# Fitting a minibinder to the helix and strand edge of a UPF0102 protein

A histidine sits on a loop of the bacterial UPF0102 protein HY575_02460, just ahead of a strand whose backbone is open to a partner. Beside that strand lies an alanine-rich helix with charged residues along its margins. This surface is the target for an 88-residue minibinder.

Target sequence: MSRRQEVAVAGEAAARAFLEARGLRVLASRFRALRGEIDLVAREGSTVVFVEVKTRRTATFGPPEGAVRAPKQRQIAKVAEAFLSASGLRGAPCRFDVVAVDLAAHPARVTWIRDAFPAEGLPLL

Starting binder: MAEEAVRAVREVLREFGLEPEERRIENFLVLTVRLGGQVYAIFIDLKAEGEDRLFLFMFEIGDGDDPEDREFRRRIAEVRRRFAERAR

The two are predicted to dock like this:
């Protein structure tokens, strides 16, 4: 496993533990559909939460924002629709979050960005 | 080695009188402890190979600010430096 993959796996594991500690139930990790992938899918009450995990191991100037660029947002939305359909959850409220994990800090810094981008790319249900 | 790092972390926990909850997430052993008003999760990569390639980190799972756990944070940082960053 490459160092980049190790960092990504660590960040996803931390994000999972973070969200579970906050009462979310993780439904899937690395859900794949339509040649895309969602890092985590969780449920907060009745809401399905699709999570992009952003991880870094080294300090850099100019923090990477939790922003997800528009092509990635559109891809995530397509994969999210596939998840909802396959899981019998069509019509459930949903949102898209980002969990940023800074492994360079000690303790590591986890930032949860709720509603990081709109669900406007989802097809009508 | 992962075993040595796990023992070192457990020894710090024992010295602080902490009993961890243990679970596995992916390749990580995850040790969760409560110290004061804070909850910490310590991750140790059990599939790290070689002594110089141990991946270990800790983060605060709860939302607290608790200066009284500064020594605990320092002790875990020492373990992390000993094992997780030696190869750098």
């Amino acid at each position: 496993m490459s160092r980049r993959q190790e960092v990504a796996v660590a960040g996803e594991a931390a994000a999972r533990a973070f969200l579970e500690a906050r009462g979310l139930r993780v439904l899937a990790s690395r859900f794949r559909a339509l040649r895309g992938e969602i890092d985590l899918v969780a449920r907060e009450g009745s809401t399905v939460v699709f999570v992009e995990v952003k991880t870094r191991r080294t300090a850099t100037f100019g923090p990477p924002e939790g922003a997800v660029r528009a092509p990635k947002q559109r891809q995530i939305a397509k994969v999210a629709e596939a998840f909802l359909s396959a899981s019998g959850l069509r019509g459930a409220p949903c949102r898209f979050d980002v969990v940023a994990v800074d492994l360079a800090a000690h303790p590591a810094r986890v930032t949860w960005i709720r509603d990081a981008f709109p669900a406007e790319g989802l097809p009508l249900l | 080695m992962a075993e040595e790092a796990v023992r070192a972390v457990r020894e710090v926990l024992r010295e602080f009188g902490l009993e961890p909850e243990e679970r596995r997430i992916e390749n990580f052993l995850v040790l969760t402890v409560r110290l004061g008003g804070q909850v910490y999760a310590i991750f140790i990569d059990l599939k790290a190979e070689g002594e110089d390639r141990l991946f270990l980190f800790m983060f605060e799972i709860g939302d607290g600010d608790d200066p009284e756990d500064r020594e605990f944070r320092r002790r875990i940082a020492e373990v992390r430096r000993r094992f997780a960053e030696r190869a750098r």

All structures and binding changes here come from computational prediction, and none is a laboratory measurement.

At the start, binder residues Ile25, Phe28, Phe43, Phe57 and Phe59 cover the target helix from Val9 to Phe18. The binder's fourth strand pairs with the backbone of target Ala108, and its second helix meets that loop histidine, His106. Each candidate is made from the best design so far, called the parent sequence.

## 1. M58L + R73E

It seems from the prediction that the M58L + R73E variant binds the target more strongly than the parent sequence. On the binder's fourth strand, Leu58 gives up methionine's contact with target His106 but keeps Pro107 and the backbone hydrogen bond to Ala108. On the second helix, binder Glu73 meets target His106 and Pro107 much as arginine does.

The pose shifts, and binder Glu51 and Asp52 gain salt bridges to target Arg3, while binder Phe57 and Phe59 lose some packing. The benefit may come from this reseating, though neither edit can be credited alone. Both carry forward.

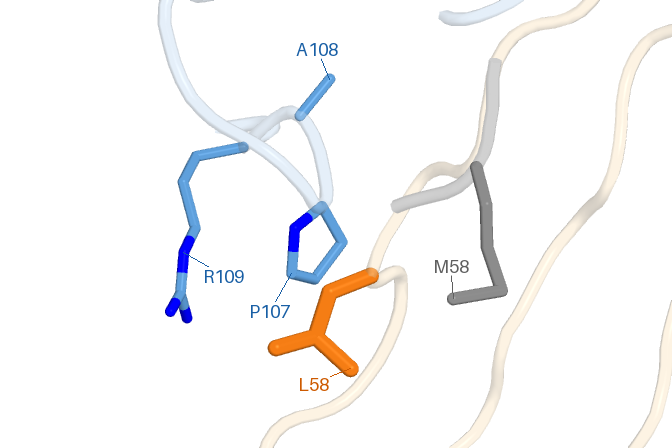
M58L beside target Pro107, Ala108 and Arg109, with the old binder laid onto the new pose, the old side chain gray, the new one orange and target residues blue. In every panel, a dashed line is a polar contact in that particular model; the text goes by what most predictions agree on, which may be fewer bonds.

## 2. E26R + L58F

For binding to the target, E26R + L58F is predicted to be very harmful. In the parent sequence, binder loop residue Glu26 forms a salt bridge with target Arg30, and binder Leu58 rests on target Pro107. The candidate has no reliable placement, so charge repulsion at the loop and crowding at the paired strand are only possible explanations. Neither edit is kept.

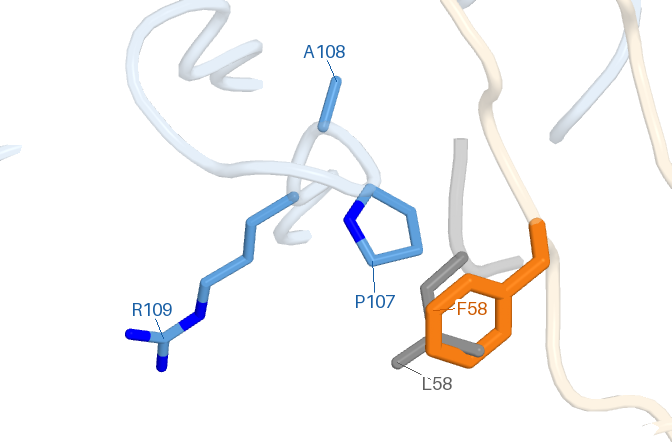
L58F with target Pro107, Ala108 and Arg109.

## 3. R23K + L56Y

With R23K + L56Y, the binder is predicted to rank far below the parent sequence. On the first strand, binder Lys23 preserves the salt bridge to target Glu20 and remains near the positive Arg16. On the fourth, binder Tyr56 keeps target Pro107 and the Ala108 backbone bond but loses His106.

Binder Ile25 and Phe28 also shed contacts with the target helix. The larger tyrosine may disturb how the sheet sits, although its effect is not isolated. The parent sequence stays.

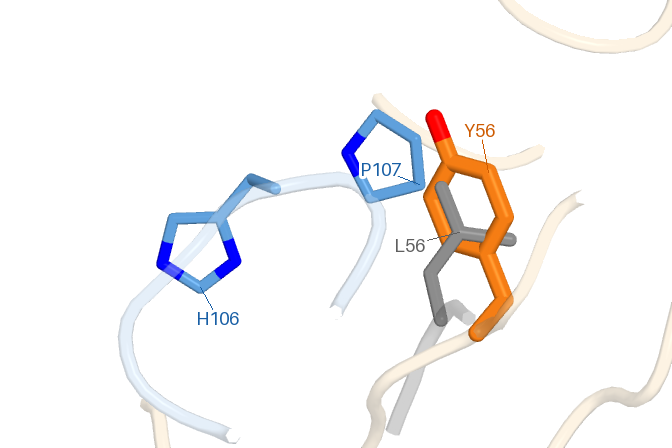
L56Y with target His106 and Pro107.

## 4. G37D + F43Q

With G37D + F43Q in place, binding is expected to stay level with the parent sequence. Binder Phe43, on the third strand, covers target Ala13, Ala14 and Ala17. Glutamine still touches Ala14 and adds hydrogen bonds to the target backbone at Ala10 and Ala14, perhaps offsetting the lost packing. Binder loop position 37 makes no lasting target contact in either form. The edits are set aside.

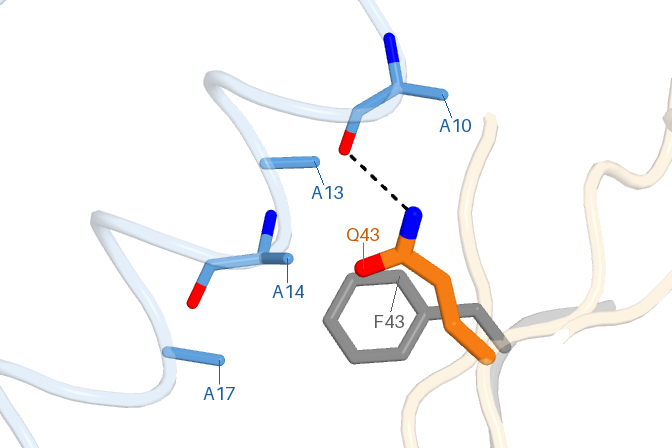
F43Q with target Ala10, Ala13, Ala14 and Ala17.

## 5. F57Y + I76L

The computed outcome of F57Y + I76L is a large loss of binding. Binder Phe57, on the fourth strand, nestles among target Ala14, Val101, Leu103, Ala108 and Val110, whereas Ile76 on the binder's second helix only grazes target His106. No dependable complex emerges. Burying a tyrosine hydroxyl among nonpolar side chains is a plausible cause, and both edits are dropped.

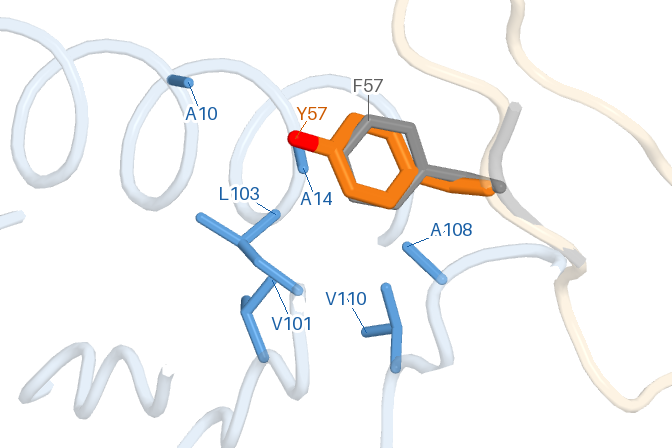
F57Y with target Ala14, Val101, Leu103, Ala108 and Val110.

## 6. E26K + E60R

The E26K + E60R variant appears, as modelled, to bind less strongly than the parent sequence. Binder Lys26 trades the salt bridge with target Arg30 for packing against Val9. Binder position 60, on the fourth strand, goes from brushing target Arg22 to lying against Pro107.

The pose shifts, and binder Ile25 and Phe28 lose some helix contacts. Replacing two acids with bases may suit this arginine-bordered site poorly. Neither edit carries forward.

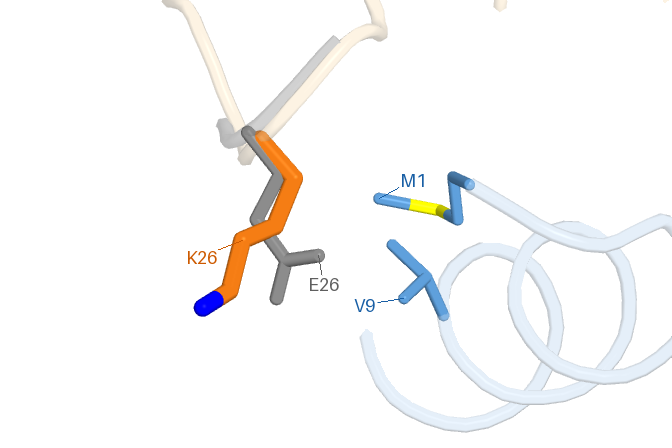
E26K with target Met1 and Val9, the old binder laid onto the new pose.

## 7. R23Q + F55R

For predicted binding, R23Q + F55R is beneficial. Binder Gln23 replaces the salt bridge to target Glu20 with a hydrogen bond and removes a positive charge from beside target Arg16. On the fourth strand, binder Arg55 loses phenylalanine's contact with target Ala10, but still leans on Leu103 and now hydrogen-bonds to its backbone.

Relieved repulsion and the added bond may together outweigh placing a new positive charge near target Arg57. Both edits join the parent sequence.

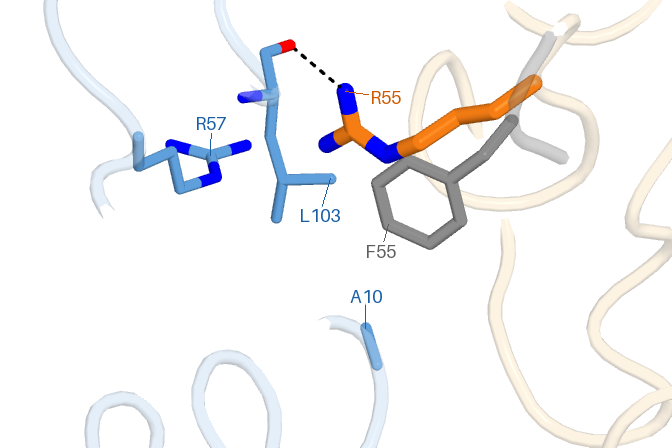
F55R with target Ala10, Arg57 and Leu103.

## 8. E26A + N27Q

With E26A + N27Q, the design likely ranks above the parent sequence in computed binding. Both edits lie in the loop between the binder's first two strands. Ala26 gives up the salt bridge to target Arg30 and just brushes Val9. Binder Gln27 lightly reaches target Met1 and Val9, where asparagine has no stable contact.

These faint contacts do not explain the gain, but the salt bridge is evidently dispensable. Both edits are kept.

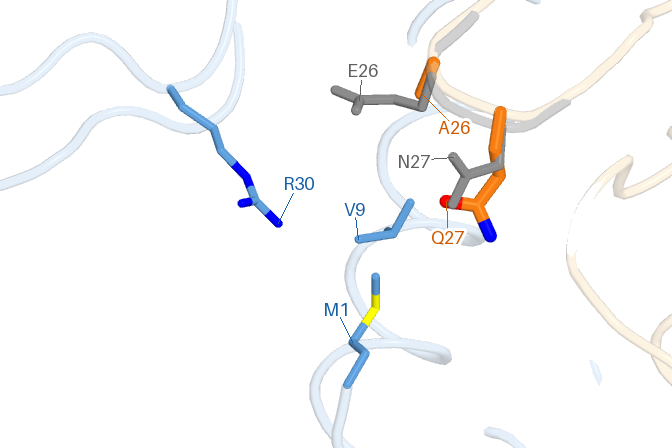
E26A + N27Q with target Met1, Val9 and Arg30.

## 9. V12I + A41I

Once V12I + A41I is introduced, binding is expected to fall sharply relative to the parent sequence. Neither Val12, on the binder's first helix, nor Ala41, on its third strand, consistently touches the target, yet the candidate cannot be placed reliably. Contacts offer no explanation, though extra bulk might disturb the binder's own packing. The edits are discarded.

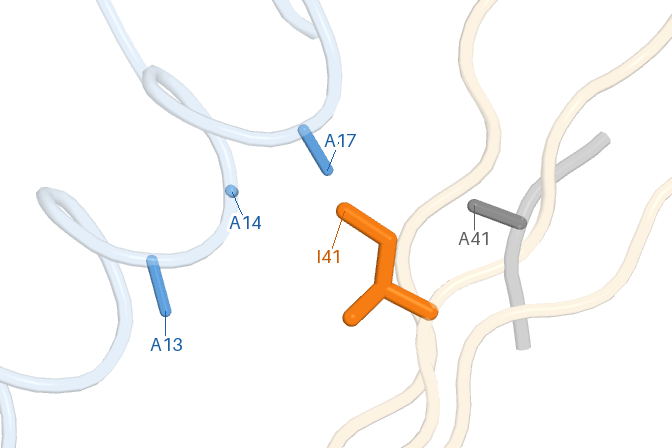
A41I with target Ala13, Ala14 and Ala17.

## 10. A41I + F59E

The predicted outcome of A41I + F59E is a severe loss of binding. Binder Phe59, on the fourth strand, lies against target Ala17, Phe18 and Val110, and its backbone hydrogen-bonds to target Arg22. Glutamate would bring a charge into that greasy patch. With no trustworthy pose and A41I also present, the blame cannot be divided. The parent sequence stands.

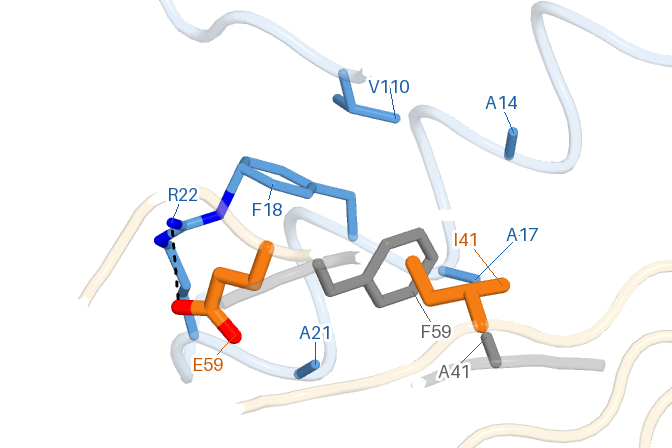
A41I + F59E with target Ala17, Phe18, Arg22 and Val110.

## 11. F59E + I61P

In the prediction, the F59E + I61P variant seems to bind far less strongly than the parent sequence. Binder loop residue Ile61 only skims target Arg109, so it has little contact to lose, though proline could constrain the backbone. The complex is left uncertain, and removal of the binder's Phe59 ring is again a suspect. Neither edit is retained.

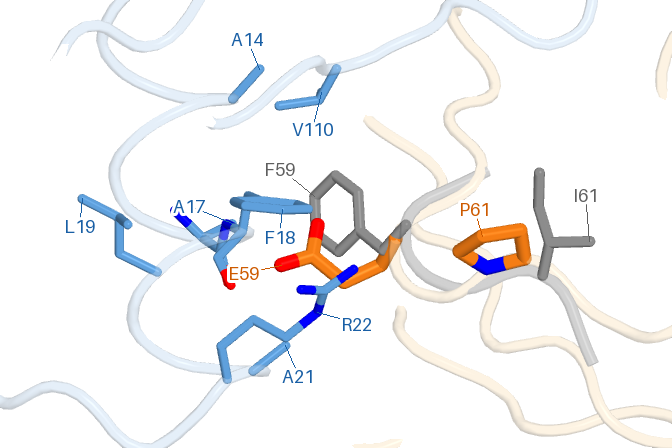
F59E + I61P laid onto the earlier design's pose, with target Ala17, Phe18, Arg22 and Val110.

## 12. E21R + F59E

For modelled binding, E21R + F59E is strongly detrimental. Binder Glu59 still touches target Phe18 and forms a salt bridge with Arg22, but loses Ala17 and Val110. On the first strand, binder Arg21 gains a hydrogen bond to the backbone of target Glu20, where glutamate makes no regular contact.

Elsewhere, other binder residues close in on target Phe18, while binder Glu51 and Asp52 lose their salt bridges to target Arg57. The new contacts apparently cannot repay these losses, and the edits are dropped.

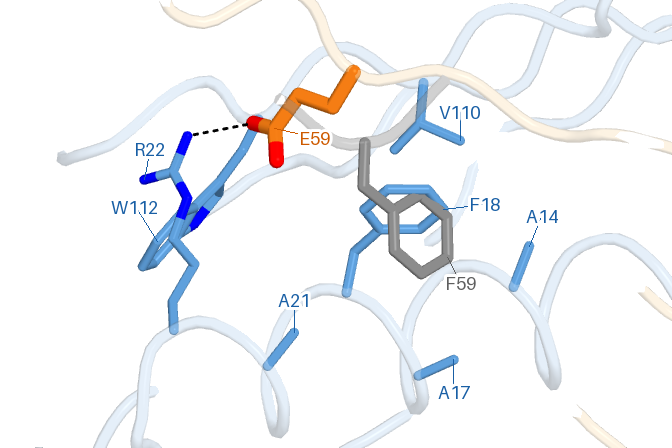
F59E with target Ala17, Phe18, Arg22, Val110 and Trp112.

## 13. K47E + F59E

With K47E + F59E, the binder is expected to rank far below the parent sequence. Binder Lys47 sits in a loop without a persistent target contact, so the loss of Phe59's packing against target Phe18 and its neighbors is the likelier cause. The candidate's pose is too uncertain to confirm this, and the parent sequence is unchanged.

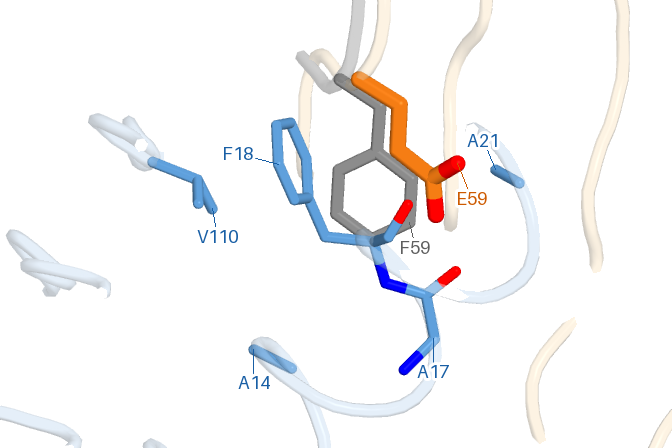
F59E laid onto the earlier design's pose, with target Ala14, Ala17, Phe18, Ala21 and Val110.

## 14. G37D + A41I

Once G37D + A41I is made, predicted binding drops steeply from that of the parent sequence. Neither binder position has a stable target contact beforehand, and no credible pose follows. Because G37D is tolerated in candidate 4, suspicion falls on isoleucine, whose branched side chain may not fit where alanine does. Both edits are left behind.

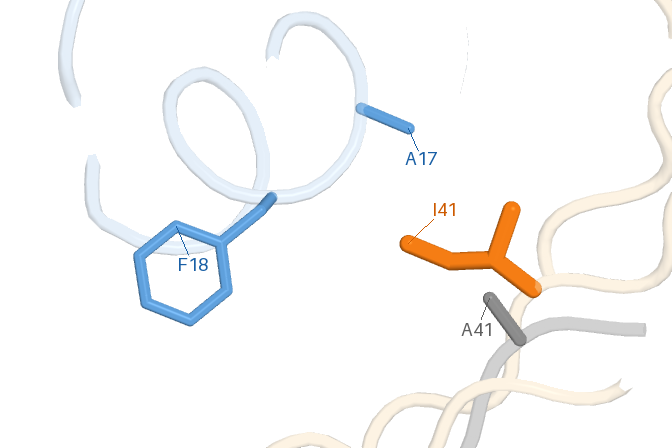
A41I with target Ala17 and Phe18.

## 15. G37D + F59E

The modelled outcome of G37D + F59E is a large loss of binding. The candidate has no well-defined position on the target. F59E fares badly with each partner edit, which suggests that the patch around target Phe18 and Val110 needs nonpolar cover. The edits are not adopted.

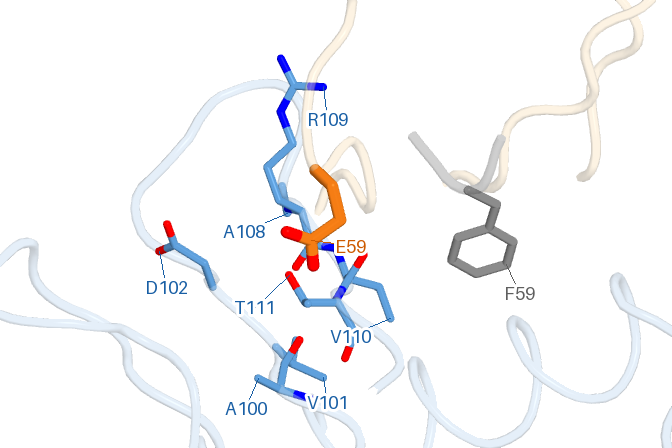
F59E laid onto the earlier design's pose, with target Val101, Ala108, Arg109 and Val110.

## 16. E21R + G37D

It seems from the model that the E21R + G37D variant binds about as strongly as the parent sequence. Neither binder position holds a target contact before or after. Elsewhere, binder Leu58 gains target Arg109, while binder Leu56 and Glu73 lose contacts with target His106. The parent sequence stays, and the level result points further toward F59E and A41I as the causes in candidates 12, 14 and 15.

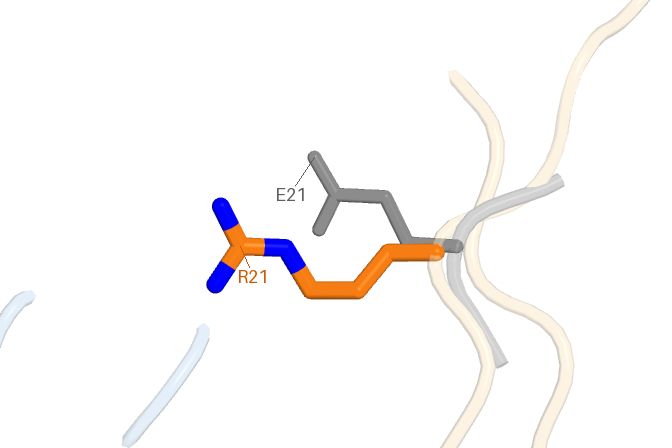
E21R, with no target residue near enough to draw.

## 17. D52S + E73R

For binding to the target, D52S + E73R is computed to be very damaging. Binder loop residue Asp52 forms salt bridges with target Arg3 and Arg57, despite lying near Glu6, and serine cannot supply that charge. E73R restores the binder's starting arginine beside target His106 and Pro107. No convincing pose results, and either lost acid could matter. Neither edit is kept.

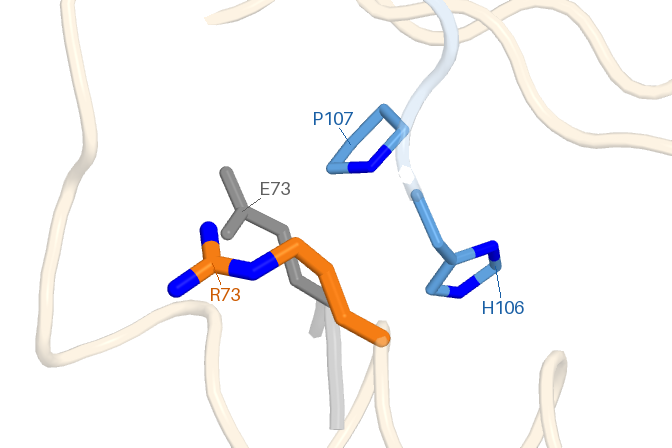
E73R with target His106 and Pro107.

## 18. D45N + R82A

With D45N + R82A, the design likely ranks alongside the parent sequence in predicted binding. Binder positions 45, on the third strand, and 82, on the second helix, make no sustained target contact in either form, which may be why removing their charges matters little. The parent sequence is retained.

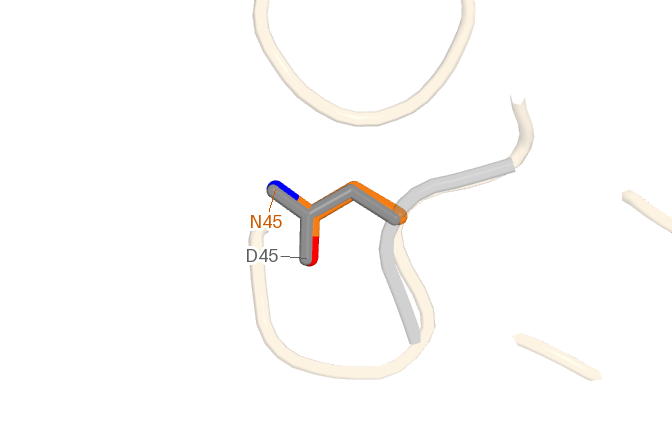
D45N, with no target residue near enough to draw.

## What this target wants

The best design is candidate 8, which carries R23Q + E26A + N27Q + F55R + M58L + R73E. Its predicted binding is far better than that of the starting binder, and its interface is modelled with confidence.

Final binder: MAEEAVRAVREVLREFGLEPEEQRIAQFLVLTVRLGGQVYAIFIDLKAEGEDRLRLFLFEIGDGDDPEDREFERRIAEVRRRFAERAR

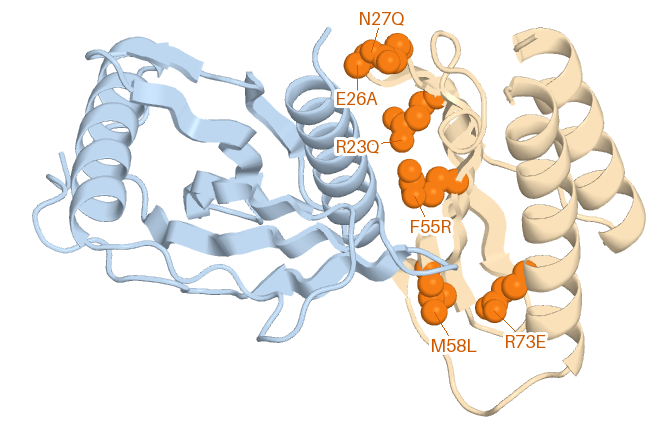
The final complex, with the target pale blue, the binder pale orange and side chains that differ from the start as orange spheres.

The predictions favor a nonpolar fourth strand at the center of the interface. Binder Leu56 and Leu58 pair with the backbone of target Ala108 and rest on Pro107. Binder Phe57 covers target Ala14, Leu103 and Ala108, while binder Phe59 covers target Ala17, Phe18 and Val110. The binder's Ile25, Phe28 and Phe43 extend this cover along the target helix, with glutamine apparently tolerated at 43.

Around the rim, the favored binder offers neutral Gln23 to target Glu20, Arg55 to the backbone of target Leu103, and acidic Glu51 and Asp52 to target Arg57, with Asp52 also reaching target Arg3. It places Glu73 beside target His106 and has uncharged residues at 26 and 27. The gains come from paired edits, so individual contributions remain uncertain.

The predictions argue most consistently against glutamate at binder position 59 and isoleucine at 41. More tentatively, they disfavor aromatic rings at 56 and 58, tyrosine at 57, a positive charge at 26, and removing the acids at 52 and 73 together.